# A nanobody against the addiction module toxin RelE

The target was the addiction module toxin RelE from unclassified Candidatus Omnitrophota.

Target sequence: MYNLEISPSAFKYLEQLTKKHKNVADRIAYSLDRLRTEPLMGKKLMGELKGLRSLRVGDYRVIYCVVARKILIQVIKIGHRREIYT

Starting nanobody, numbered sequentially along the chain: EVQLVESGGGLVQPGGSLRLSCAASGRIFSNDVLAWFRQAPGQEREFVAGIEWYSPDGLYADSVRGRFTNSRDNSKNTLYLQMNSLRAEDTAVYYCAAIKDDDDDDDDDDLFKTYWGQGTLVTVSS

Co-folded model of the target and the binder:
């Protein structure tokens, strides 16, 4: 299993989301937990050599990278598609 | 689109300090993340530290928390990384990246667009 490091910004985003949209926050948290056994399930961003991936959860996206030598996943940013266009 | 130029890399002894700069050209929005990644030869690129541009909160990987500090100069569109208490395992090429919301109307799978600098080499060796 991979370990998760969640950035303070992403963690705060998820905490705020839990207060407003608990069901969505729970789906995101479940999907993050799945990354521990399926680290490559997110789509590659800008090619494999960059190391970033995007995990889709409904209208939300999670940017993360996989550090295989450390058995580590780093969650960088969580965002919402609708907020991007406003 | 944005162009990123890193500087400040060099050779330093263990326990030493360096300050990296990442100058951005182009527009940076309030929810954009400017971040530092690093990559040692033959290894995956890993997140080090970053900042949402207009947020007071910094983002840090656990391996660097307490040793590295983000800062920004909004007037120069520049992100800085102050690296203290450097260790041999910090040796890598350090890349600046911008993770921006996708401005296009395309309905592709990705909501974010990433831009990368060319990198600056940091070597920690006695």
């Amino acid at each position: 299993m991979y370990n998760l490091e969640i950035s303070p910004s992403a963690f705060k985003y998820l905490e705020q989301l839990t207060k407003k949209h608990k069901n969505v926050a729970d789906r995101i948290a479940y999907s993050l937990d799945r990354l521990r056994t399926e680290p490559l399930m997110g789509k590659k961003l800008m090619g494999e050599l960059k190391g970033l991936r995007s995990l889709r959860v409904g209208d939300y996206r999670v940017i993360y990278c996989v550090v295989a030598r450390k058995i580590l996943i780093q969650v960088i940013k969580i965002g919402h598609r609708r907020e991007i266009y406003t | 689109e944005v162009q990123l130029v890193e500087s400040g890399g060099g050779l330093v002894q263990p326990g030493g300090s360096l300050r990296l700069s990442c100058a951005a050209s182009g527009r940076i929005f309030s929810n954009d993340v400017l971040a530092w990644f690093r990559q040692a030869p033959g290894q995956e690129r890993e997140f080090v530290a970053g900042i949402e541009w207009y947020s007071p909160d910094g983002l840090y990987a656990d391996s660097v928390r307490g040793r590295f500090t983000n800062s920004r100069d909004n007037s120069k569109n520049t992100l800085y990384l102050q690296m203290n208490s450097l260790r041999a395992e910090d040796t890598a090429v350090y890349y600046c990246a911008a993770i921006k919301d996708d401005d296009d109307d395309d309905d592709d799978d990705d909501l974010f667009k990433t831009y990368w600098g060319q990198g600056t080499l940091v070597t920690v060796s006695s």

All structures and binding effects described here were computed, and none was measured.

## CDR2 near target K77, and the acidic stretch of CDR3

The first trial changed E to Q at position 52 and D to R at position 106. In CDR2, E52 formed a salt bridge with target K77, while D106 in CDR3 had no lasting contact. Together, the changes yielded a looser predicted binder, with no reliable placement on the target. Losing the charge opposite K77 was a plausible cause, although the two changes could not be separated.

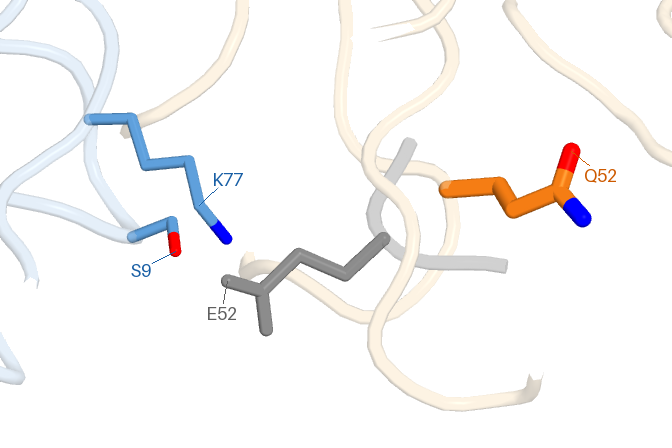
E to Q at position 52, overlaid on the earlier pose, with the old side chain gray, the new one orange and target S9 and K77 blue. The close-ups each come from a single predicted structure, whose polar contacts are dashed; the discussion ignores those that don't recur across predictions.

The second trial changed D to N at both positions 104 and 108 in CDR3. D104 had no steady partner, and D108 only grazed target R81. Engineered into the starting nanobody, the pair roughly preserved predicted binding and was not kept. The amides were as uninvolved as the acids, though binder I99 lost its contact with target I63. Neither charge seemed essential.

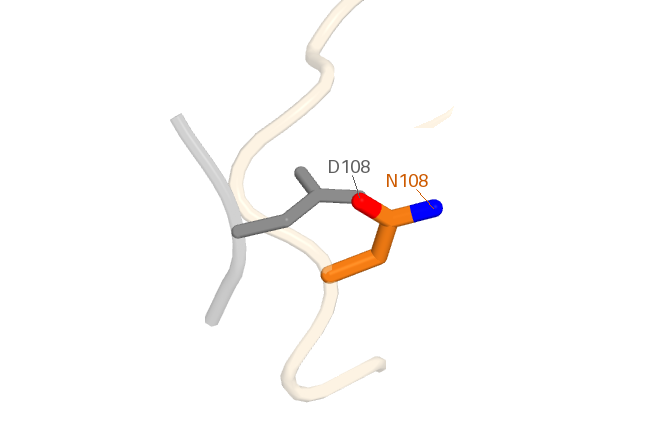
D to N at position 108, with no target residue near enough to draw.

The third trial made the single change E to R at position 52, replacing the partner of target K77. This weakened predicted binding, and the starting nanobody remained the working design. No dependable pose emerged. Arginine would set a positive charge against the lysine, and since glutamine had also appeared in a poorer variant, the site probably needed an acid.

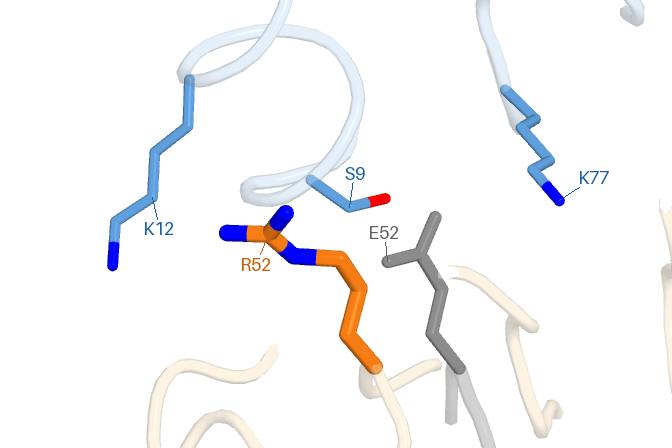
E to R at position 52, with target S9, K12 and K77.

## Across the binding loops

Next came L to M at position 34 in CDR1 and P to G at position 56 in CDR2. Neither original residue touched the target consistently. With these changes, the modelled complex weakened, and they were dropped. The pose became uncertain, which the contacts did not explain. Altered internal packing or a more flexible CDR2 might have disturbed the binding surface.

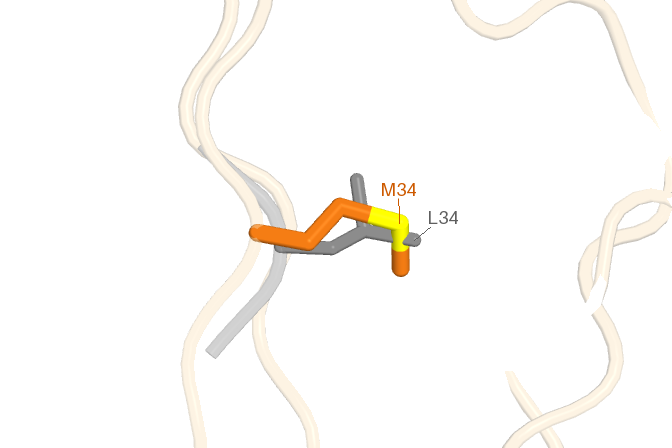
L to M at position 34, overlaid on the earlier pose, with no target residue close enough to show.

The fifth trial combined N to I at position 31 with F to Q at position 112. N31 made a backbone hydrogen bond to target K77, and F112 lay against target R61, I63 and K77. The nanobody ended up binding worse in the prediction, so neither change was kept. It could not be placed with confidence. Glutamine was probably a poor substitute for a ring resting on isoleucine and the aliphatic stems of basic residues, but position 31 may also have contributed.

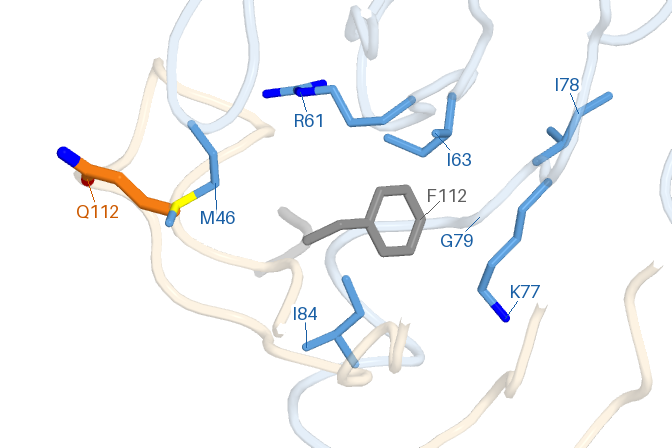
F to Q at position 112, overlaid on the earlier pose, among target residues including R61, I63 and K77.

The sixth trial changed L to D at position 111, where the leucine rested on target R61 and R81. Predicted engagement was comparable to that of the working design, which stayed as it was. The aspartate only brushed R61. Either the leucine's packing was worth little, or a negative charge near the arginines made up for its loss.

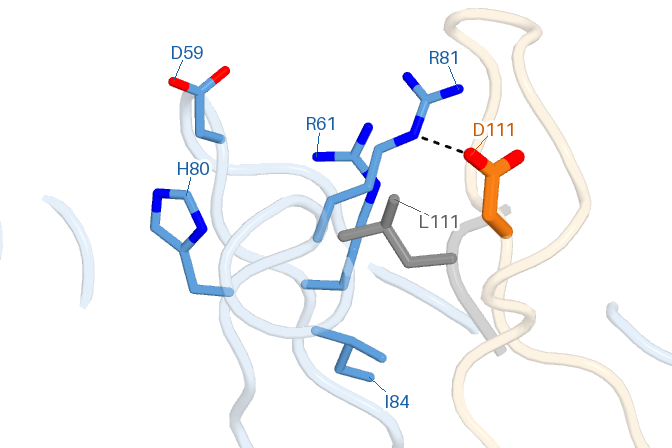
L to D at position 111, with target residues including R61, H80 and R81.

## Target S7 to S9, and the basic patch facing CDR3

The seventh trial changed L to D at position 59 and D to Y at position 110. L59 in CDR2 sat against target S7 and P8, whereas D110 in CDR3 had no stable contact. The pair yielded a tighter predicted binder, which became the working design. Binder D59 kept the leucine's contacts and added target S9, hydrogen bonding to its backbone and side chain. Y110 found no steady partner, and binder I99 came away from target I63. Aspartate suits the start of a helix, where backbone amides are exposed, so the S9 bonds were a likely contributor, though this trial did not isolate them.

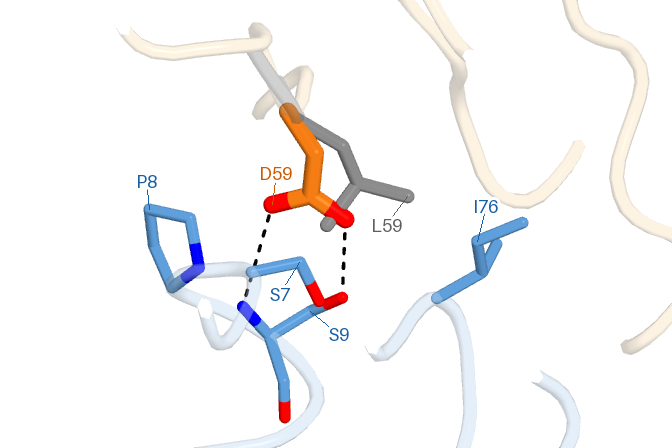
L to D at position 59, with target S7, P8, S9 and I76.

The eighth trial changed D to E at position 109, which had formed a salt bridge with target R56. Built into the working design, this left predicted binding about the same and was not retained. The longer acid instead lay against target K43 and paired with its charge, apparently an even exchange.

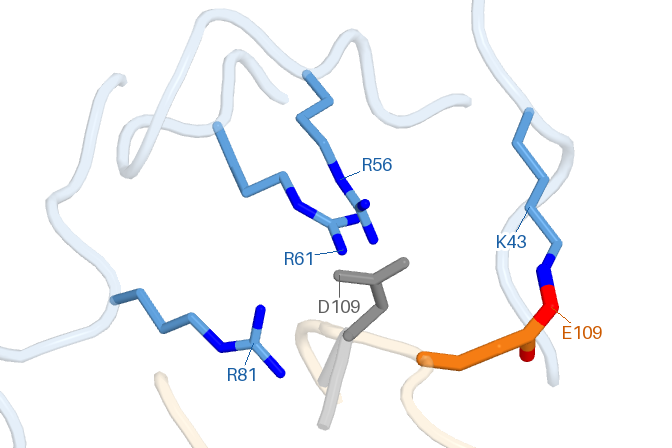
D to E at position 109, with target K43, R56, R61 and R81.

The ninth trial changed D to T at position 59, replacing the residue bonded to target S9. This weakened computed binding, so the aspartate stayed. Threonine still touched target S7 and P8 but made no hydrogen bond to S9. Because it came alone, this change supported the idea that those bonds mattered more than simply filling the space.

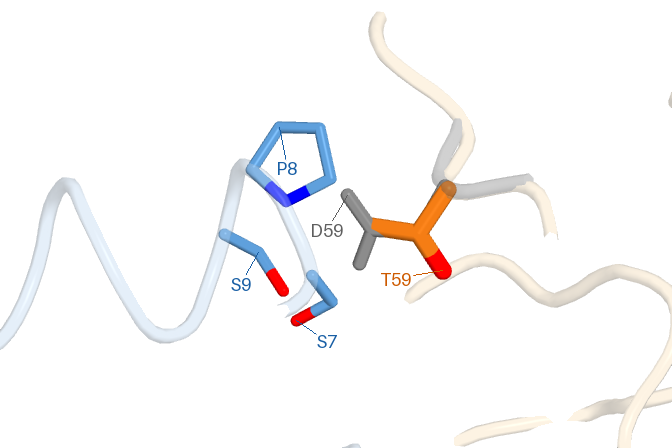
D to T at position 59, with target S7, P8 and S9.

The tenth trial changed D to G at position 109, removing the side chain paired with target R56. The modelled complex held together about as before, and the working design was unchanged. Glycine made only glancing contact with target R61 and R81. With both glutamate and glycine tolerated, the R56 salt bridge appeared dispensable.

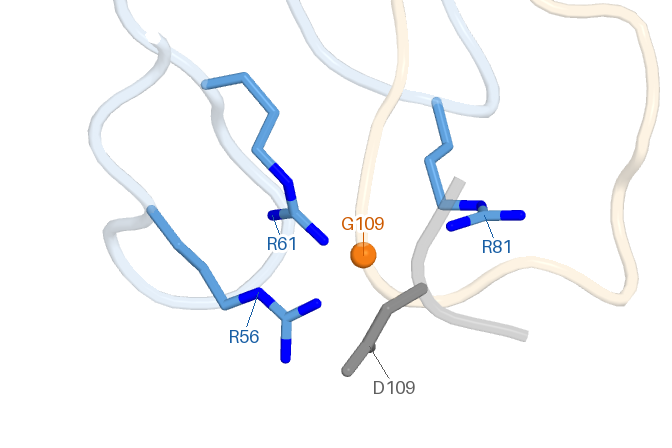
D to G at position 109, with target R56, R61 and R81.

The eleventh trial joined D to P at position 59 with I to N at position 99. D59 engaged target S7 to S9, while I99 in CDR3 lightly touched target L52 and I76. The nanobody ended up far worse in predicted binding, and the pair was discarded. It took a different pose, with P59 lacking any steady contact and N99 against target L45 and M46. Proline could not reproduce the carboxylate's hydrogen bonds and may have bent CDR2, but the polar residue at 99 could have shared the blame.

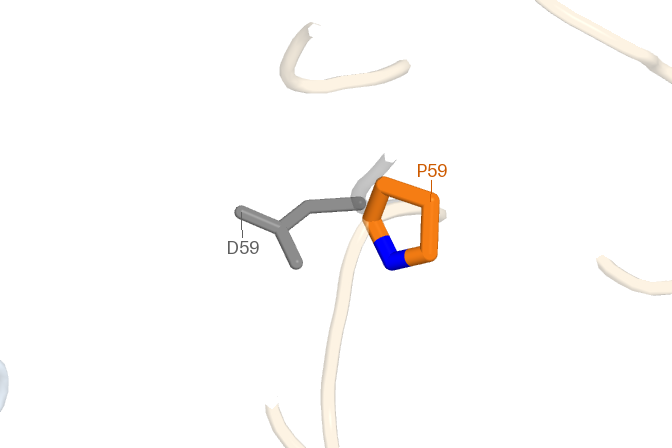
D to P at position 59, with the old binder overlaid on the new pose and no target residue near enough to draw.

## CDR3 along target R61 and the C-terminal tail

The twelfth trial changed D to H at position 103, which had only skimmed target R82. The predicted effect on engagement was negligible, and the change was not carried forward. Histidine settled against target Y85, but this peripheral contact seemed to add little.

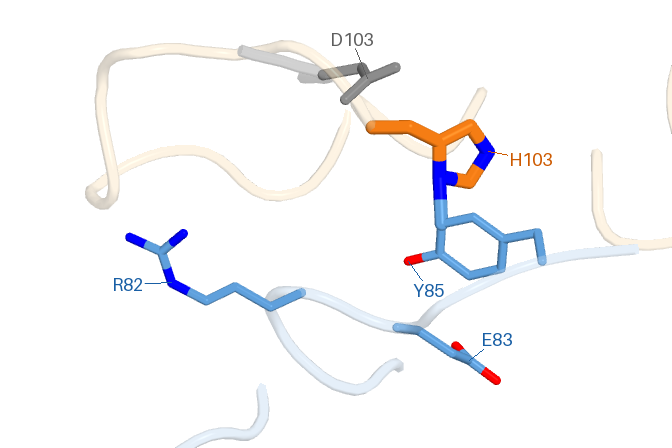
D to H at position 103, with target R82, E83 and Y85.

The thirteenth trial changed D to Y at both positions 107 and 108. D107 had no persistent contact, while D108 now made a backbone hydrogen bond to target R81. The pair yielded a far looser predicted binder and was set aside. No trustworthy pose remained. Asparagine had been tolerated at 108 in the starting nanobody, so the bulk of the rings, or the loss of neighbouring charges together, seemed a likelier cause than neutralizing 108 alone.

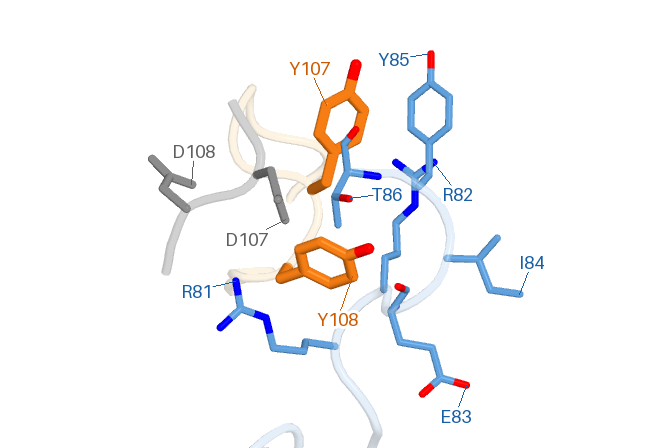
D to Y at positions 107 and 108, overlaid on the earlier pose, with target R81 through T86.

The fourteenth trial again changed L to D at position 111, now in a binder carrying D59 and Y110. Here the leucine had no steady contact. Engineered into this background, the change tightened predicted binding and joined the working design. D111 lay against target L45 and R61 and hydrogen bonded to target S54. Binder I99 regained target I63, while binder D59 lost its packing against target S9 but kept the hydrogen bonds. The same change had been neutral earlier, so the background evidently mattered; perhaps the adjacent Y110 set the loop so that the aspartate could reach S54.

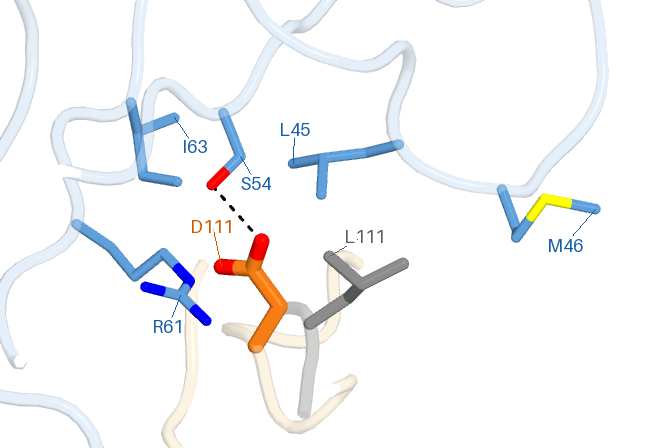
L to D at position 111, with target L45, M46, S54, R61 and I63.

## CDR2 and CDR3 together

The fifteenth trial changed D to L at position 59 and D to G at position 111. These aspartates hydrogen bonded to target S9 and S54, respectively. The changes greatly weakened predicted binding and were dropped. The pose shifted, leaving L59 on target S7 alone and G111 scarcely reaching target R61. Binder Y110 moved from target R81 to K43, and binder E44 lost target V67. Removing polar anchors from both loops probably let the nanobody slide.

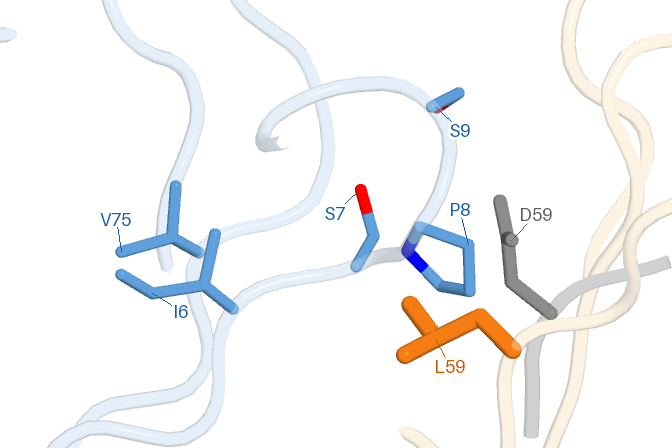
D to L at position 59, with target I6, S7, P8, S9 and V75.

The sixteenth trial changed D to E at position 59 and Y to N at position 110. D59 held the backbone and side chain of target S9. Y110 by now rested on target R81 and I84 and made a backbone hydrogen bond to target R61. Owing to this pair, the modelled complex weakened greatly, and the working design stood. E59 hydrogen bonded to target S7 and S9 but missed the S9 backbone, and N110 hardly reached R61 and R81. Binder V33 and I99 also lost their packing against target K77 and I63, respectively. The extra length of the acid, the missing ring, or both could have been responsible.

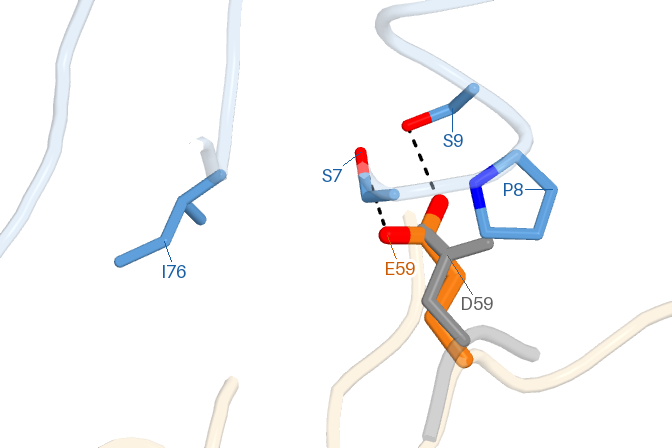
D to E at position 59, with target S7, P8, S9 and I76.

## CDR1 and the strand carrying target K77

The seventeenth trial changed V to Y at position 33 in CDR1, where valine touched target K77. The nanobody ended up binding better in the prediction, and the change was kept. Y33 covered target I76 as well as K77, and binder D59 again packed against target S9. The larger ring probably buried more of this strand's nonpolar surface than valine could reach.

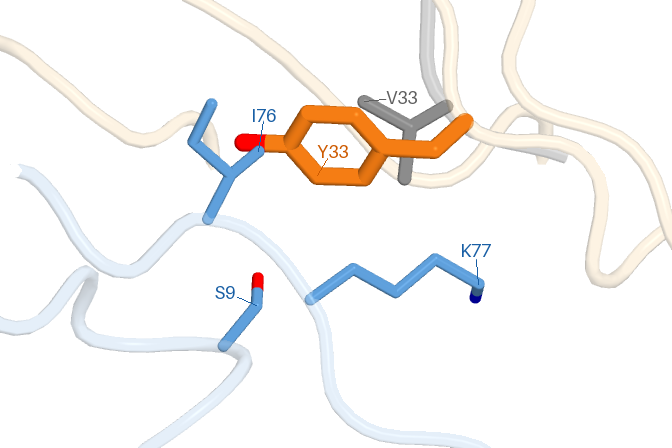
V to Y at position 33, with target S9, I76 and K77.

## The whole interface

The best design overall carried V to Y at position 33, L to D at position 59, D to Y at position 110 and L to D at position 111. It was predicted to bind far better than the starting nanobody, with a confidently modelled interface.

Final sequence: EVQLVESGGGLVQPGGSLRLSCAASGRIFSNDYLAWFRQAPGQEREFVAGIEWYSPDGDYADSVRGRFTNSRDNSKNTLYLQMNSLRAEDTAVYYCAAIKDDDDDDDDDYDFKTYWGQGTLVTVSS

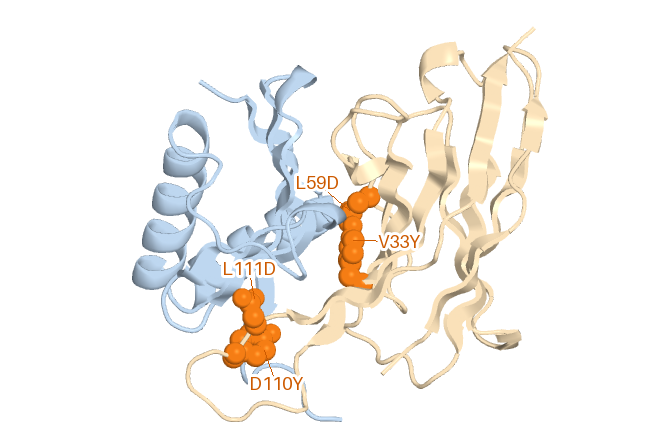
The final complex, with the target pale blue, the binder pale orange and the side chains that differ from the start as orange spheres.

The predictions favored aromatic side chains over the target's strands, with binder Y33 on target I76 and K77, and binder F112 on target R61, I63, K77 and G79. Around these they favored well-placed acids: E52 opposite target K77, a short aspartate at 59 to bond with target S9, and, once D59 and Y110 were present, an aspartate at 111 to reach target S54. Binder Y110 lay against target R61 and R81, although its contribution was never isolated.

The framework supplied much of the remaining modelled interface and was never varied. Its F37, F47 and W116 together covered target L52 and I76, while its E44 and E46 met the basic patch at target R69 and K70.

Binder positions 103, 104 and 109 tolerated the changes tried, so negative charge seemed to matter only at particular sites. The predictions argued against a positive charge at 52 and against any residue at 59 that gave up the bond to the target S9 backbone. Less certainly, because these changes came in pairs, they disfavored small polar replacements for the rings at 110 and 112, glycine at 111, bulky rings at 107 and 108, and disturbing binder L34 and P56.